The target is small ribosomal subunit protein bS6 from a Nitrospinota bacterium.

Target sequence: MRQYETMVLLSPELTDETVEEKISGFEKKVTEGGGEVLNVDRWGKKRLAYPIQRQRHGIYFIVTYHSEPVVVADIERDMRIDEETWRYMTVRMDEVLLRKLEKNAKSAAARERESASEGGDGDSQRRPTPASSDNS

Starting binder sequence: GEEEEEEAFLAVFSKFREDFSPEQLRAFAFMRRLSRSGKITVLFHDVDPSDEEDMASFLELFAEFGKRYLKKLKRR

A model of the two together, with the target as the first chain:
Amino acid sequence: MRQYETMVLLSPELTDETVEEKISGFEKKVTEGGGEVLNVDRWGKKRLAYPIQRQRHGIYFIVTYHSEPVVVADIERDMRIDEETWRYMTVRMDEVLLRKLEKNAKSAAARERESASEGGDGDSQRRPTPASSDNS
Amino acid sequence: GEEEEEEAFLAVFSKFREDFSPEQLRAFAFMRRLSRSGKITVLFHDVDPSDEEDMASFLELFAEFGKRYLKKLKRR
């Protein structure tokens, strides 16, 4: 089982209810295929750089999930035949990327905590005398 | 191989460069770096290279992934 993200671009004419139905259907296909949905990002309606069907907007959402490759292929096949799903793109995320993302999430949390306590950054210079710490 | 694919990808991207914002161009480059280094793999399928709408929308989604990962990997 591997980690994927699928970005989906829907027709901008869809109601919020229909958009949520598409998201729920995606989630159900993942879980019924033995996978797990980790996150759903709803970006809403965004302006497109290049028009699709003469429209300048589309509705985006992104699903982050664990799945078997065959389940991903099945989900993508369903999206390909759905007229209201204009485009989709799936990426498989390597373990190195996942580790970096986790590390950066931890650092961001630490930085927020440091910001809340305020102000100590400016004093770091005084101990560059690592003396001879090469390895120690 | 991959180098030929990358060169073709860049050629298509140049064609649509004026349609993308500076932020998208930077995000596109970052996403390409992730792909070239093997940190991600785009599952390629059913993109018609002769269809401008398809190619432009593919590039746009690719850039949006780049913006997402730039934000998540930001060191600030």

Every structure and outcome here is a computed prediction, and none has been tested by experiment.

Is the Y69N candidate predicted to strengthen or weaken binding to the target?

Result: It is predicted to weaken binding sharply. Y69, in the binder's third helix, hydrogen-bonds to target E5 and lies against E5 and M93. With asparagine there, the complex cannot be modelled with confidence. The short amide probably cannot replace the ring's surface or the hydroxyl's reach. The starting design stays.

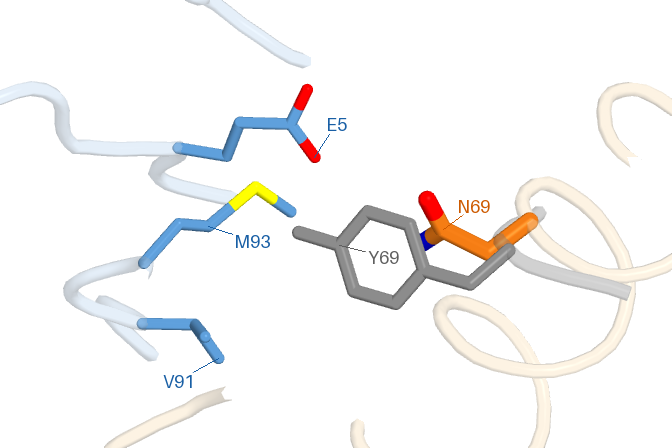
Y69N near target E5, V91 and M93, with the old side chain gray, the new one orange and target residues blue. Dashes in these pictures mark polar contacts in a single prediction; the discussion ignores those that don't recur across predictions.

What verdict would you give E53Q, L61F and R76F together?

Result: Unfavourable; predicted binding goes down. In the third helix, E53 had a salt bridge to target R87, touched I52 and hydrogen-bonded to the backbone of target Q53. Neutral glutamine merely grazes Y50. Along the same helix, F61 keeps leucine's contacts with target M7, Y60, R87, Y88 and M89 and adds L9, while the tail's F76 just brushes target R111. The binder also shifts on the target, and no single change can be blamed.

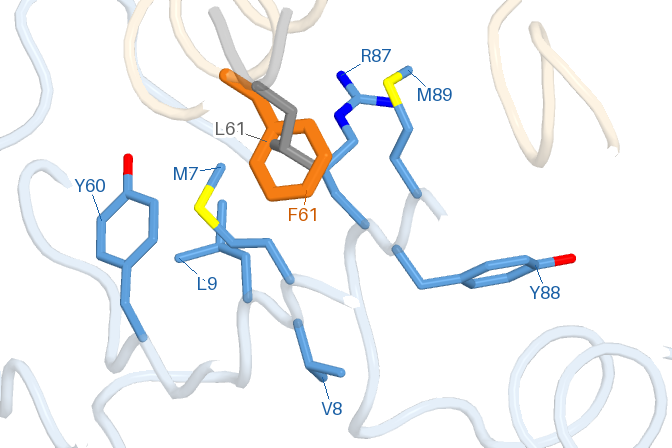
L61F among target M7, L9, Y60, R87, Y88 and M89.

Would H45A, E53Y and A56M be expected to mature affinity?

Result: No, they erode predicted affinity. Binder loop position 45 still touches target Y88, and position 56, in the third helix, still touches target Y50. Tyrosine at 53 also settles against Y50, giving up glutamate's contacts, including the R87 salt bridge. That loss is a plausible cause, though it is not tested alone.

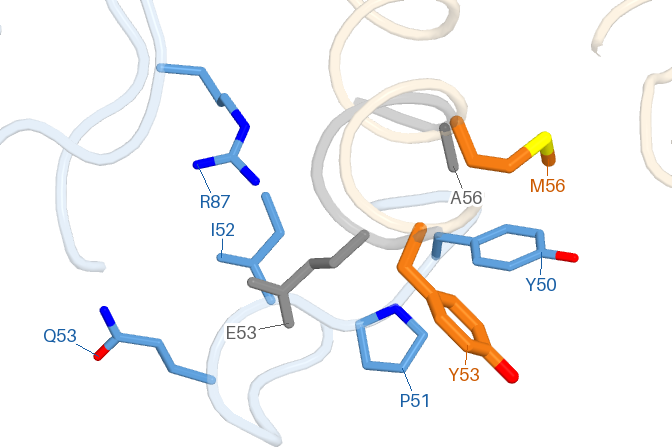
E53Y and A56M beside target Y50, I52, Q53 and R87.

Is F58R predicted to strengthen or weaken binding?

Result: It is predicted to strengthen it. F58, in the third helix, rests on target M89, which arginine hardly reaches. Binder I40 gains a contact with target V91, but the contacts do not really explain the improvement. F58R is carried forward in the best design so far.

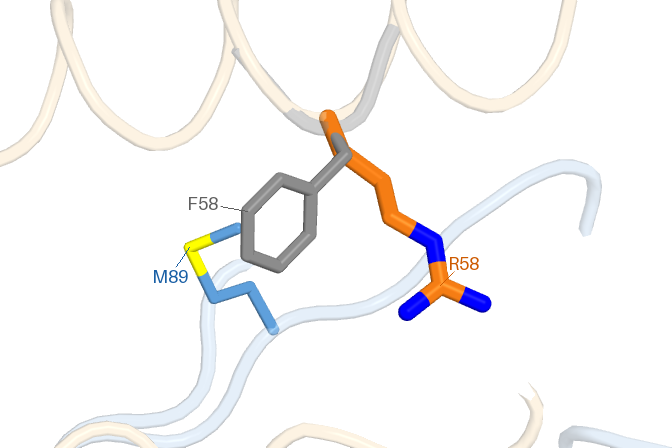
F58R next to target M89.

How would you judge F20Q, V42I and E64R?

Result: Unfavourable; modelled binding falls. Glutamine at loop position 20 makes no lasting contact, where phenylalanine touched target A49. I42, in the binder's strand, meets target M89 as valine did. R64, in the third helix, keeps target M7 and W43 and adds a hydrogen bond to Y60. Meanwhile binder E53 loses its salt bridge to R87 and binder F16 leaves Y50, losses that may outweigh the new bond.

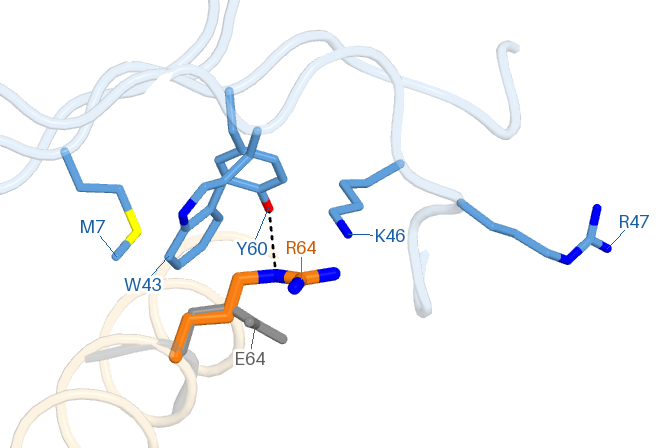
E64R with target M7, W43, K46, R47 and Y60.

Would E52T count as affinity-maturing in the predictions?

Result: No, predicted affinity drops. In the best design so far, E52 of the third helix only skims target Y50, and threonine has no stable contact. So small a difference hardly explains the result. Threonine's weaker preference for helices may contribute.

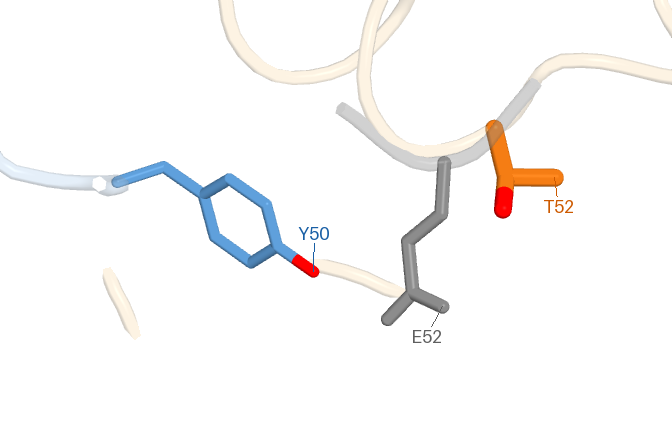
E52T near target Y50.

Are E52A, L61K and Y69N predicted to tighten or loosen binding?

Result: They are predicted to loosen it greatly. No reliable complex emerges for these third-helix changes. A52 replaces a residue that only skimmed target Y50, while K61 puts a charge where leucine nestled against target M7 and M89. Y69N had a similarly severe effect alone, so the candidate says little about the other two.

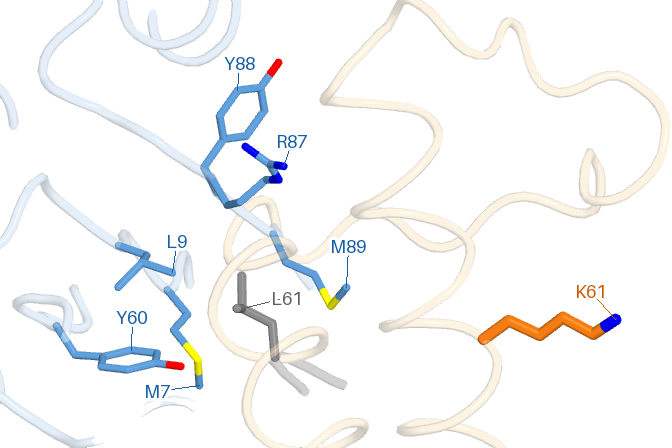
L61K, laid onto the earlier design's pose, with target M7, L9, Y60, R87, Y88 and M89.

What is the verdict on K39E, A56I and E64L?

Result: Favourable; predicted binding goes up. Position 39, in the loop before the binder's strand, keeps its backbone hydrogen bond to target D94 and its contact with V96. As glutamate it also meets L97 and forms a salt bridge with K100, whose charge matched the old lysine's. In the third helix, I56 offers target Y50 a larger nonpolar side chain. L64 replaces a charge beside target M7 and W43 and also reaches Y60. Any of these could help, and all three join F58R in the best design so far.

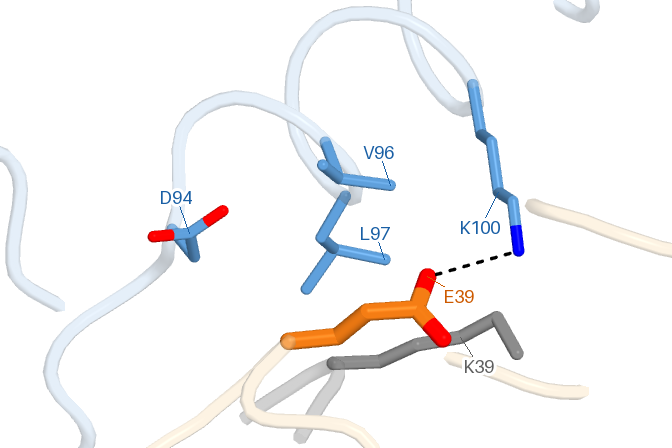
K39E with target D94, V96, L97 and K100.

Would Q24N, L64I and R68A be expected to mature affinity?

Result: No, they erode predicted affinity severely. Position 24, in the second helix, loses only a faint touch on target A49, and I64 keeps leucine's partners. The conspicuous loss is at 68 in the third helix, where arginine formed salt bridges with target E5 and D41 and lay against I62. Alanine does none of this, making it the likeliest cause, though not an isolated one.

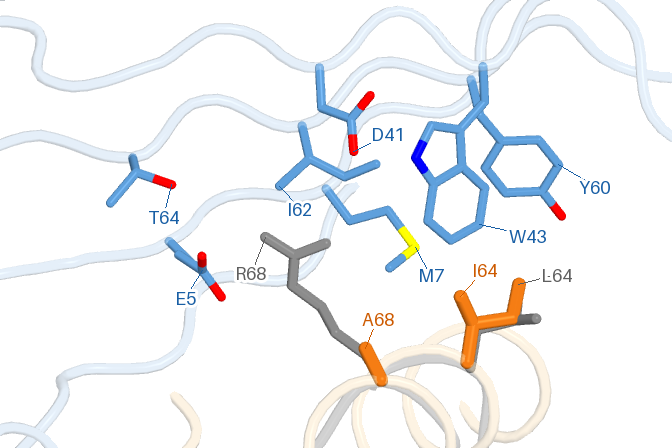
L64I and R68A with target E5, M7, D41, W43, Y60, I62 and T64.

Is L64E predicted to strengthen or weaken binding?

Result: It is predicted to weaken it. Restoring glutamate keeps the contacts with target M7 and W43 but loses Y60, and binder H45 comes away from target Y88. This reversal isolates position 64 and shows that leucine contributes, probably because a nonpolar side chain suits these methionine and aromatic neighbours.

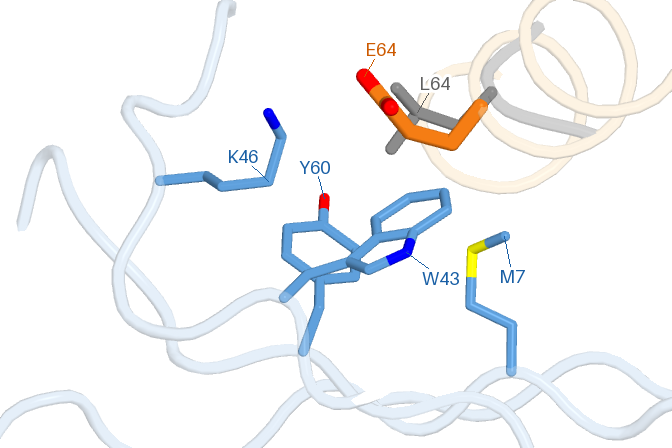
L64E beside target M7, W43, K46 and Y60.

What verdict would you give F65I, Y69V and K71Y?

Result: Strongly unfavourable; computed binding falls a long way. All three sit in the third helix. I65 retains target M7, M89 and V91 but loses E5. V69 touches target L97 in place of E5 and M93, and has no hydroxyl for the hydrogen bond. Y71 drops lysine's contact with target D134. Trading the rings at 65 and 69 for short, branched side chains probably leaves the surface around E5 poorly covered.

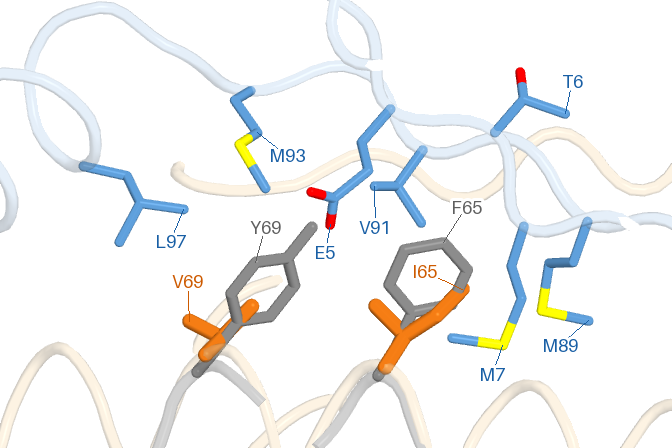
F65I and Y69V with target E5, M7, M89, V91, M93 and L97.

Would R75I be considered affinity-maturing?

Result: No, predicted affinity stays about flat. R75, in the binder's tail, sits near the like-charged target R111, and isoleucine makes no persistent contact. Binder K74 now approaches R111 instead, so the repulsion may simply have moved. The change is not kept.

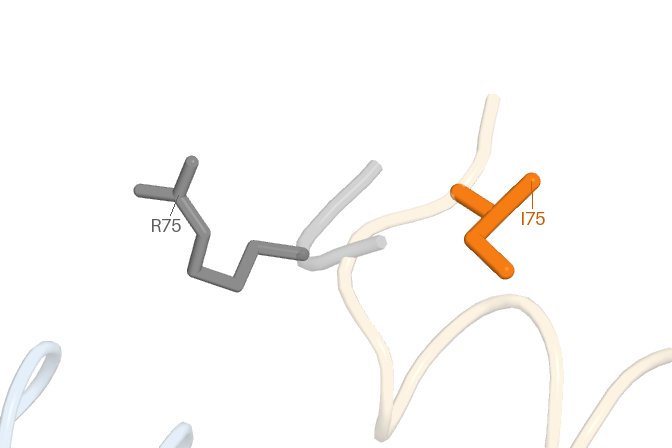
R75I, with the old binder laid onto the new pose and no target residue close enough to draw.

Is G38P expected to strengthen or weaken binding?

Result: It is expected to weaken it. Binder G38, in the loop before the strand, only brushes target D94, and proline loses that touch. More tellingly, binder E39 loses its backbone hydrogen bond to D94 and its contact with V96, and binder I40 leaves target V91. New contacts arise elsewhere, but rigid proline probably denies this loop the shape it needs.

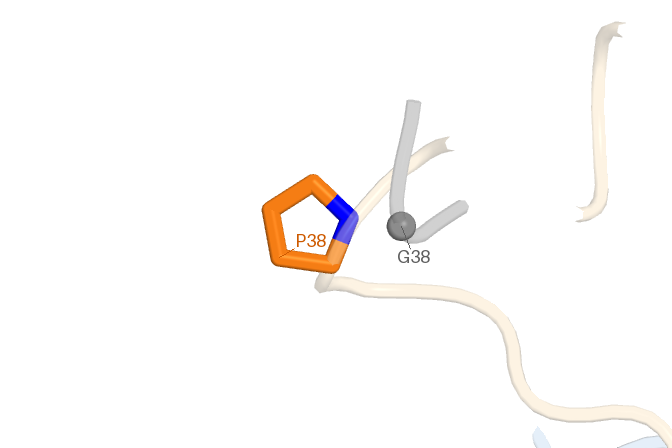
G38P, with the old binder laid onto the new pose and no target residue near enough to show.

How would you judge D54W?

Result: Unfavourable; predicted binding declines. D54, in the third helix, forms a salt bridge with target R87. Tryptophan still lies against that arginine but cannot pair with its charge. Despite new hydrogen bonds from binder D19 and R58, the acid appears more useful here than a large ring.

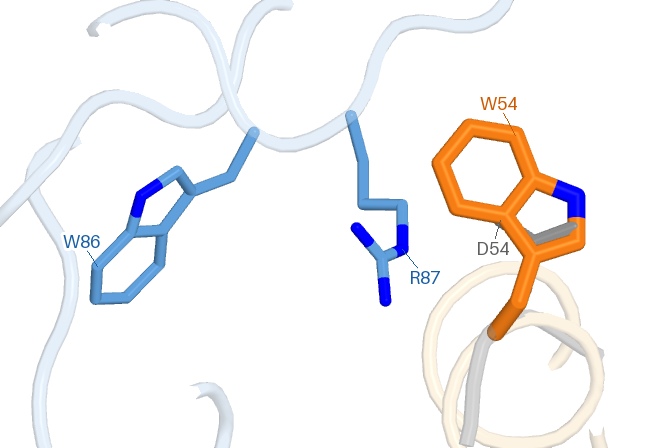
D54W beside target W86 and R87.

Would E53D, L61W and F65M be expected to mature affinity?

Result: No, they erode predicted affinity heavily. Within the third helix, D53 keeps the negative charge but scarcely reaches target R87. W61 adds contacts with target L9 and Y60, including a hydrogen bond to the latter. M65 keeps target M7 and V91 but loses E5 and M89. The blame cannot be divided, but the added contacts at 61 do not rescue the combination.

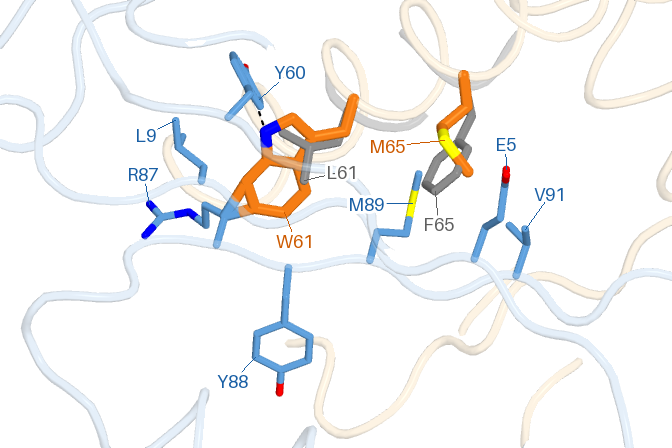
L61W and F65M with target E5, L9, Y60, R87, Y88, M89 and V91.

Is Y69L predicted to strengthen or weaken binding?

Result: It is predicted to weaken it greatly. Leucine only grazes target M93 and L97, and the hydrogen bond to E5 is gone. Together with the asparagine and valine candidates, this suggests that neither a small polar group nor a plain hydrophobic one can stand in for tyrosine.

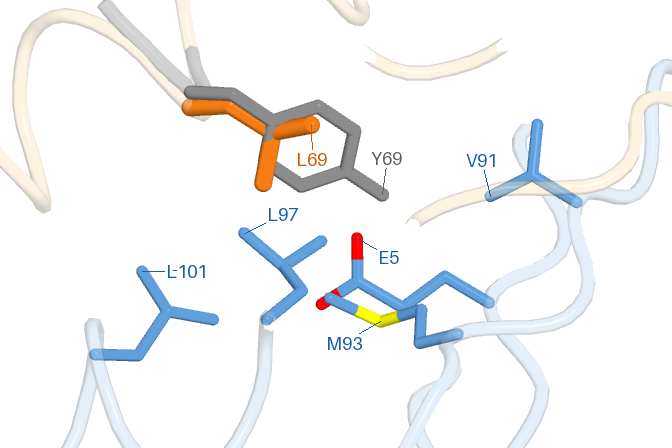
Y69L with target E5, V91, M93, L97 and L101.

The best design overall carries K39E, A56I, F58R and E64L. It is predicted to bind far better than the starting design, and its interface is modelled with confidence.

Final binder sequence: GEEEEEEAFLAVFSKFREDFSPEQLRAFAFMRRLSRSGEITVLFHDVDPSDEEDMISRLELFALFGKRYLKKLKRR

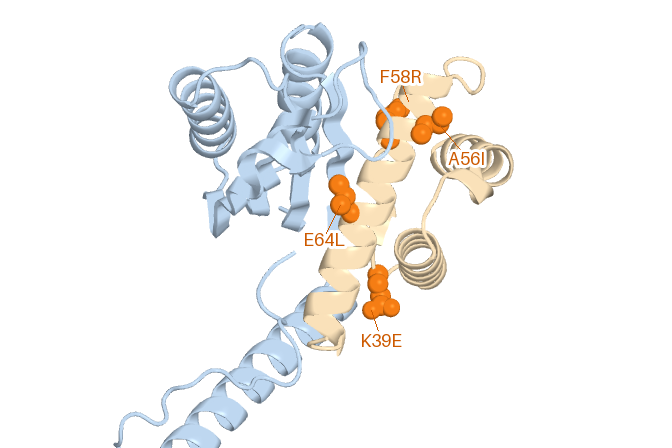
The whole final complex, with the target pale blue, the binder pale orange and side chains that differ from the start as orange spheres.

The predictions favor a binder that lays a helix across the target's sheet and runs a strand along its edge. Binder E39, T41 and L43 make backbone hydrogen bonds to target D94, R92 and T90, and the preceding position does better as glycine than proline. The helix presents nonpolar L61, F62, L64 and F65 to the patch formed by target M7, W43, Y60, M89 and V91. Leucine beats glutamate at 64, while no candidate with a ring or a charge at 61 improves. The clearest preference is for tyrosine at 69, which both covers target M93 and hydrogen-bonds to E5.

Around that core, the predictions favor matched charges: binder E53 and D54 for target R87, R68 for target E5 and D41, and E39 for target K100. D54 has the most direct support, since the others were changed only in combination, as was I56, which rests on target Y50. Arginine is preferred to phenylalanine at 58, and glutamate to threonine at 52, for reasons the contacts leave unclear. The things to avoid are shrinking the aromatic residues at 65 and 69, stiffening the loop before the strand, and giving up salt bridges for extra bulk.